Side-chain swaps in a nanobody against an Actinomycetota cofactor biosynthesis protein

The surface covered by the binder ran across strands, helices and loops of a dinitrogenase iron-molybdenum cofactor biosynthesis domain-containing protein from Actinomycetota. Every structure and binding effect described here was computed, not measured.

Target sequence: MIVCVPVLPDGTVDPRWGRADRLAVADVEDGRVRSWEEHQVDWSVRHDEGSAARHHARVARFLLDHHVHDVVAHHVGEGMVRQLGIMKVVLHLGAEGDARAAVVRALASDTAPPGRPALLEGPADSDSTGVGPATPPTA

Starting nanobody: QVQLVESGGGLVQAGGSLRLSCAASGFPELWGIMAWYRQAPGKEREWVAAIYLQLGIIKYADSVKGRFTISRDNAKNTVYLQMNSLKPEDTAVYYCYVKQVEEYWGQGTQVTVSA

Residues are numbered sequentially along each chain, not by an antibody scheme. At the start, the binder's CDR1 lay against target G85 and K88 to V90, CDR2 against M1 and H69, and CDR3 against V81, L84 and V90 to H92. Its framework met target D110, T111 and P113. Each trial altered the incumbent, the best design so far.

Trial 1. For the G32->M variant, binding to the target probably deteriorated sharply. Glycine in CDR1 had only grazed target V90, and with methionine no reliable pose emerged. The site may have lacked room for a long side chain.

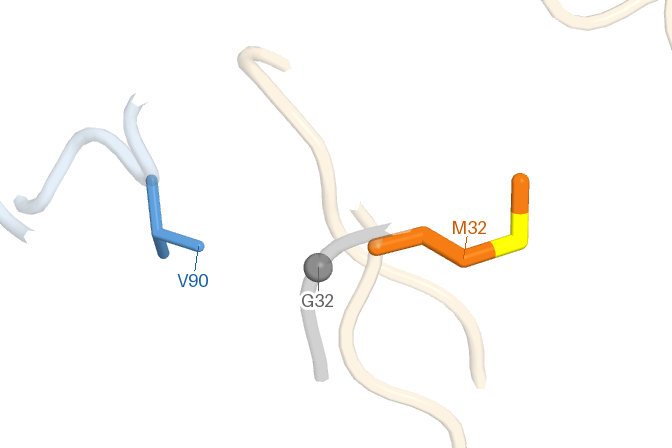
G32->M overlaid on the earlier pose beside target V90, with the old residue gray, the new one orange and target residues blue. Throughout, dashed lines are the polar contacts of just the one model drawn; a bond that most other predictions lack is treated as absent in the text.

Trial 2. Following K59->D, the modelled complex showed severely impaired binding. This CDR2 lysine had merely brushed target T111, yet the variant could not be placed with confidence. So faint a contact did not explain the loss.

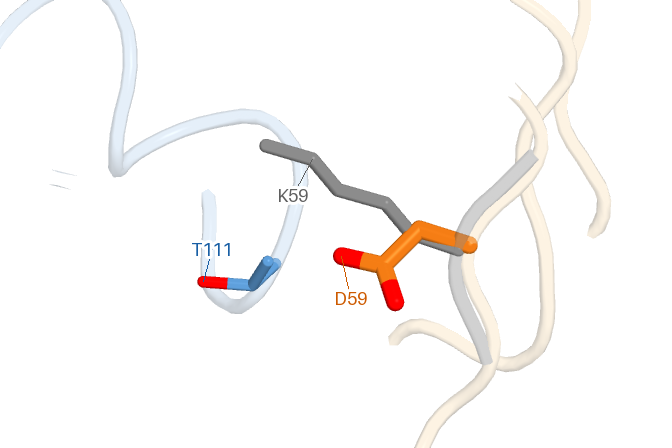
K59->D overlaid on the earlier pose, near target T111.

Trial 3. Modelling suggested that, upon Y52->F, the binder lost much of its affinity. The CDR2 tyrosine had rested on target M1, and removing its hydroxyl left no dependable pose. A polar tip may have mattered here, although the tyrosine had shown no hydrogen bond.

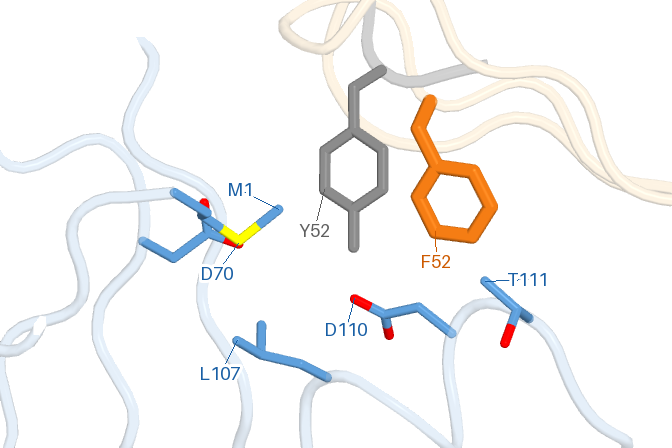
Y52->F with target M1, D70 and D110.

Trial 4. G32->M with Y52->K was predicted to render the binder far less potent than the incumbent. The old residues had touched target V90 and M1, respectively, and the variant's placement was uncertain. Since G32->M had already done badly alone, little could be learned about the lysine.

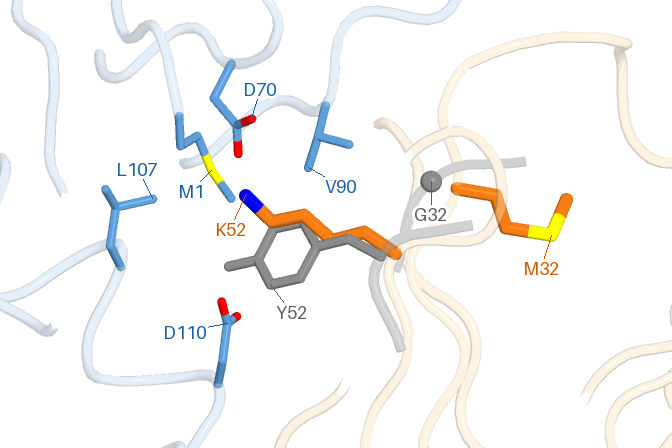
G32->M and Y52->K overlaid on the earlier pose, among target M1, D70 and V90.

Trial 5. Computed binding by the G32->I variant trailed far behind that of the incumbent. A branched side chain replaced glycine's glancing contact with target V90, and no convincing complex resulted. Like methionine, it may have crowded the loop or restricted its backbone.

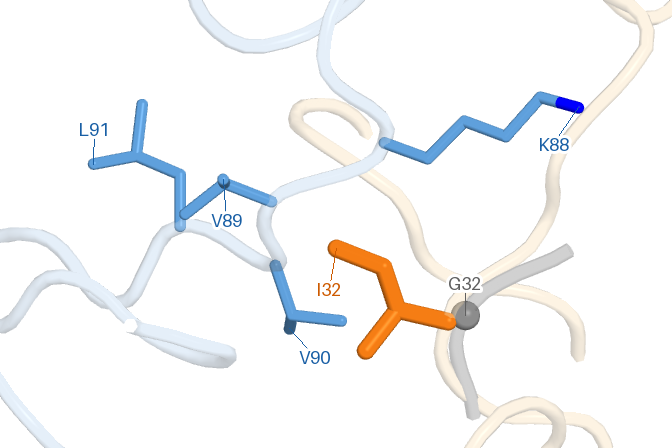
G32->I overlaid on the earlier pose, beside target K88 to L91.

Trial 6. For the V101->M variant, predicted binding fell steeply. The CDR3 valine had nestled against target V81, L84 and L91, whereas methionine gave no trustworthy arrangement. This hydrophobic patch apparently had trouble accommodating the extra length.

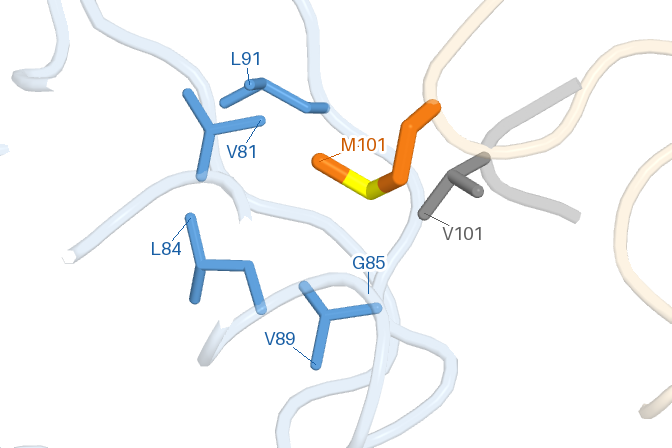
V101->M with target V81, L84 and L91.

Trial 7. Following K99->L, the complex showed much weaker binding in the model. The CDR3 lysine had stretched across target V90 and H92, and the leucine variant had no well-defined position. Hydrophobic contact alone seemed a poor substitute for lysine's reach and charged tip.

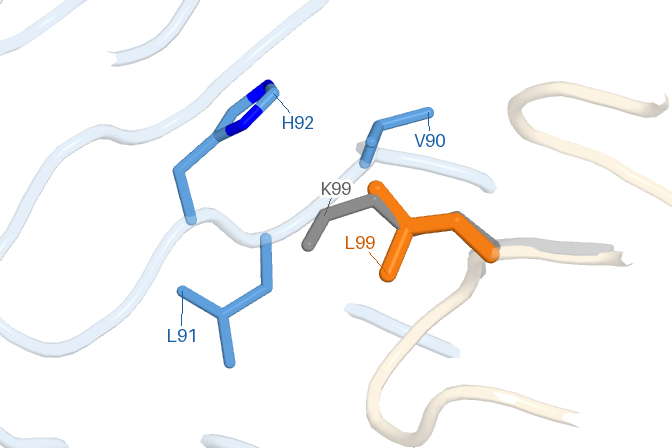
K99->L overlaid on the earlier pose, near target V90 and H92.

Trial 8. Modelling suggested that, upon Q54->D, the binder lost a great deal of affinity. The CDR2 glutamine had just reached target K88. Aspartate could in principle pair with that lysine, but no credible pose was found, and the contacts left the reason open.

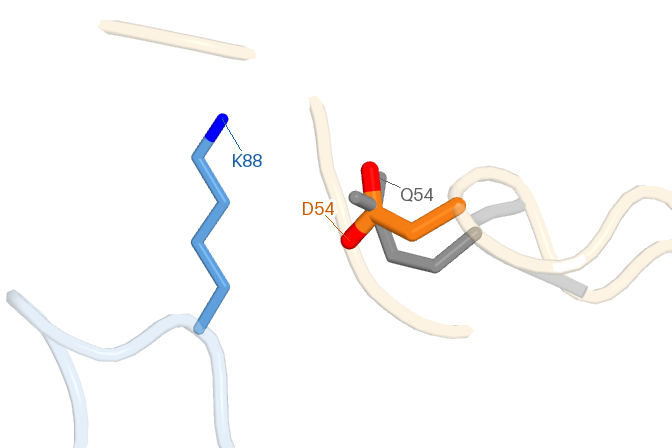
Q54->D beside target K88.

Trial 9. V101->T was expected to make the binder more potent than the incumbent. Threonine, about the size of valine, kept target L84 and L91 but gave up V81. The pose shifted, and binder K99 gained a hydrogen bond to target H92. The benefit may have come from this repositioning of a still compact residue. The variant became the incumbent.

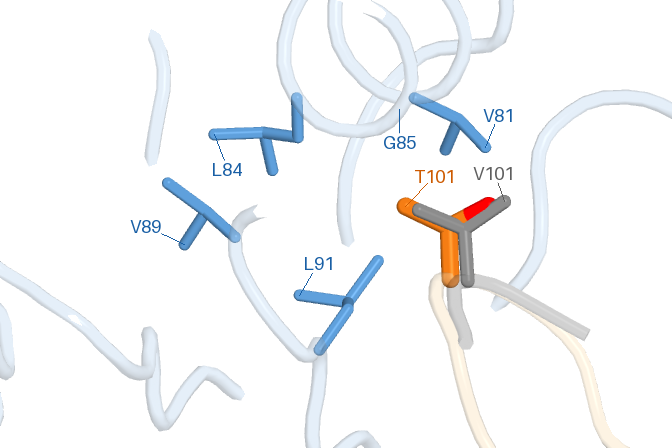
V101->T with target V81, L84 and L91.

Trial 10. Predicted binding by the K99->T variant fell well short of the incumbent's. Lysine now lay on target V90 and H92, hydrogen-bonded to H92 and formed a salt bridge with D110. Short, neutral threonine probably could not span these partners, and its pose remained unresolved.

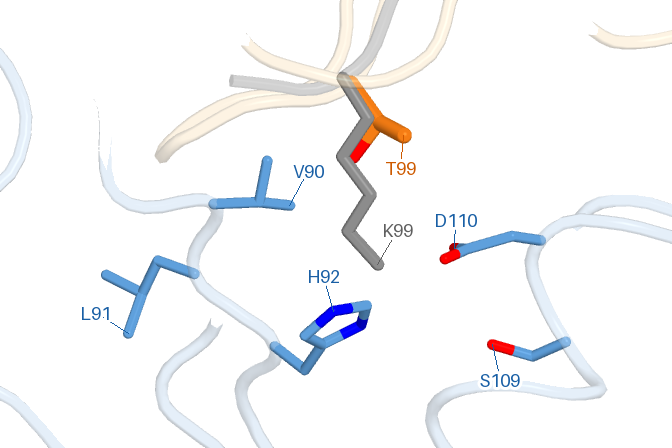
K99->T overlaid on the earlier pose, with target V90, H92 and D110.

Trial 11. For the K99->L variant, now carrying T101, binding probably worsened greatly. Again no pose could be trusted. Leucine could supply neither the hydrogen bond to target H92 nor the salt bridge to D110, consistent with a need for a long, positive side chain.

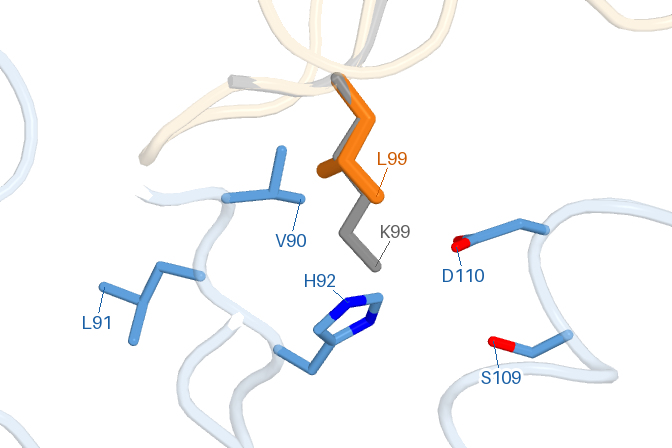
K99->L overlaid on the earlier pose, with target V90, H92 and D110.

Trial 12. Following I33->L and E102->R, the complex showed improved predicted binding. In CDR1, isoleucine had contacted target V90 and D110, while leucine kept only D110. In CDR3, glutamate had lacked a steady partner, while arginine skimmed target V131. The pose moved, and these small contact changes neither explained the gain nor singled out one swap. Both were carried forward.

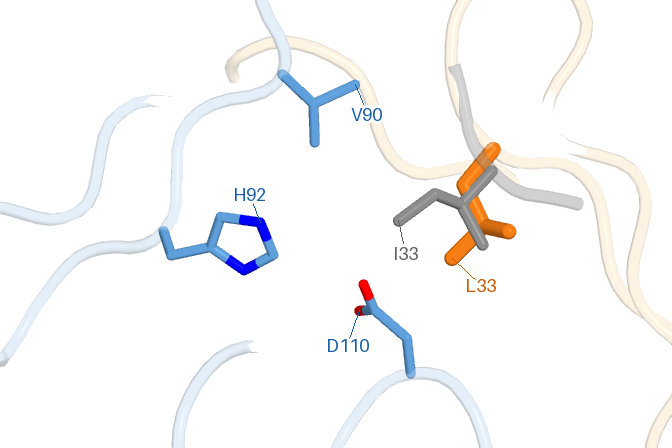
I33->L with target V90, H92 and D110.

Trial 13. Modelling suggested that, upon Y52->R, the binder gained greatly in affinity. Tyrosine had leaned on target M1; in a shifted pose, arginine formed a salt bridge with D70 and lay against V90. Its long stem and charged tip plausibly suited an acid next to a hydrophobic strand residue. The earlier lysine, tested only alongside G32->M, offered no fair comparison. R52 joined the incumbent.

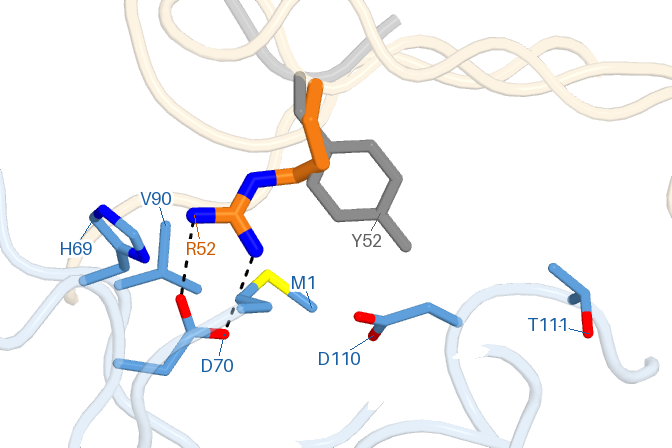
Y52->R with target M1, D70 and V90.

Trial 14. G32->L with A50->S was predicted to leave the binder much less potent. Leucine pressed on target K88, V89 and V90, while CDR2 position 50 had no steady contact before or after. Binder Q100 gained a hydrogen bond to the target's G85 backbone, and T101 reached V81. However, binder E29 lost its salt bridge to K88, and W31 lost G85 and V89. Bulk at position 32 may have displaced its CDR1 neighbours, though serine's share was not isolated.

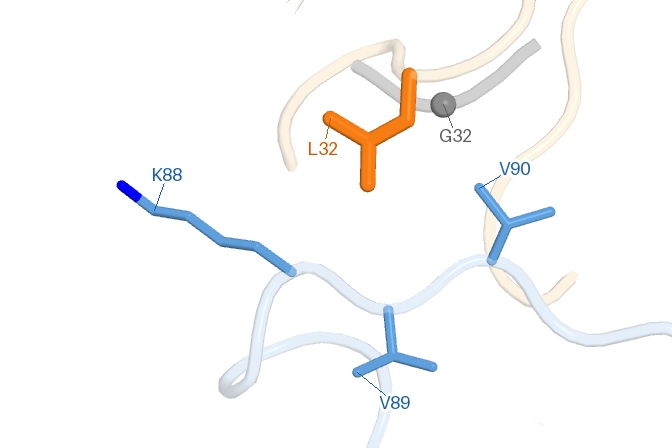
G32->L against target K88, V89 and V90.

Trial 15. Modelled binding by the W31->E, L33->Y variant lagged far behind the incumbent's. Tryptophan had covered target G85, K88, V89 and V90; glutamate kept only K88, forming a salt bridge. Tyrosine stayed on target D110 and added a hydrogen bond to its backbone. Binder T101 picked up V81, but framework R45 lost target P114. The new polar bonds seemingly did not repay the lost packing, although neither swap was tested alone.

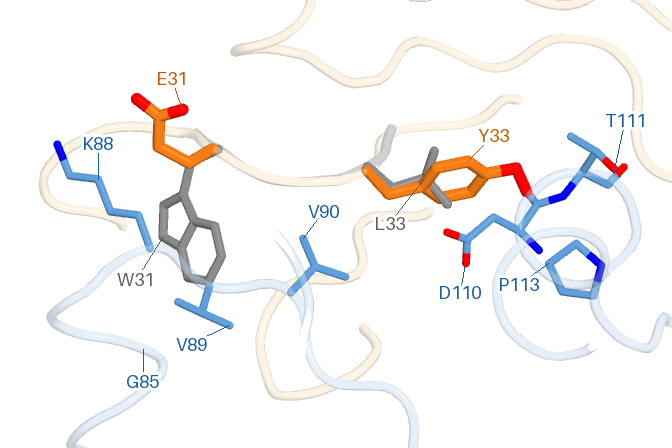
W31->E and L33->Y with target G85, K88 to V90 and D110.

Trial 16. For the R52->E, Q54->W variant, binding probably deteriorated drastically. Arginine had engaged target D70 and V90, and glutamine had lightly met K88; the variant yielded no believable pose. Glutamate could have repelled D70 and tryptophan could have added awkward bulk, but their effects were inseparable.

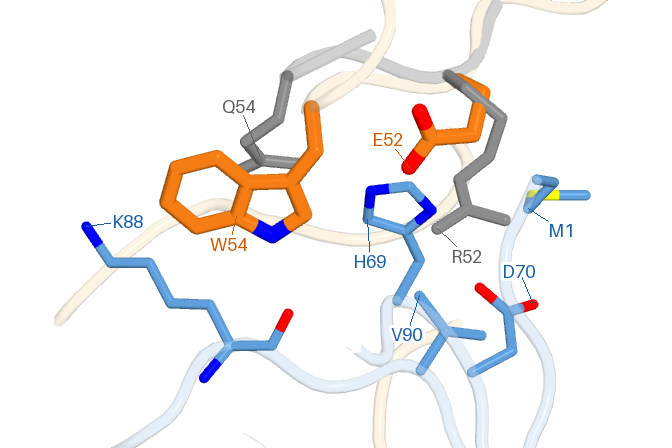
R52->E and Q54->W overlaid on the earlier pose, with target D70, K88 and V90.

The best design came from trial 13 and combined I33->L, Y52->R, V101->T and E102->R. It had a confidently modelled interface and was predicted to bind far better than the start.

Final nanobody: QVQLVESGGGLVQAGGSLRLSCAASGFPELWGLMAWYRQAPGKEREWVAAIRLQLGIIKYADSVKGRFTISRDNAKNTVYLQMNSLKPEDTAVYYCYVKQTREYWGQGTQVTVSA

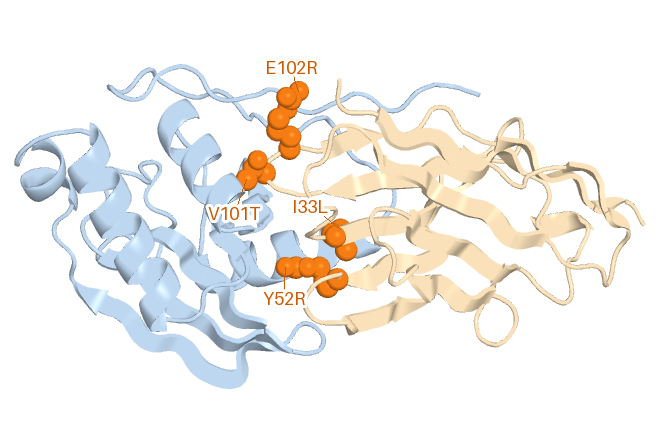
The final complex, with the target pale blue, the binder pale orange and side chains differing from the start as orange spheres.

The predictions favored long, positive side chains facing the target's acids: binder R52 at D70, and K99 at D110 and H92. They favored a compact threonine at binder position 101 against target L84 and L91, next to the backbone hydrogen bond from binder Q100 to L91. In CDR1, the preferred arrangement kept W31 spread over target G85 and K88 to V90, E29 paired with K88, and L33 on D110. Binder L55 covered target M1 and H69, while framework Y37, R45, W47 and W105 met T111 to P114, P136 and P137.

The predictions argued against bulk at binder G32, methionine at 101, phenylalanine at 52, shorter neutral residues at 99, and aspartate at 54 or 59. Acids at 31 and 52 also fared poorly, though each was seen only with a second swap.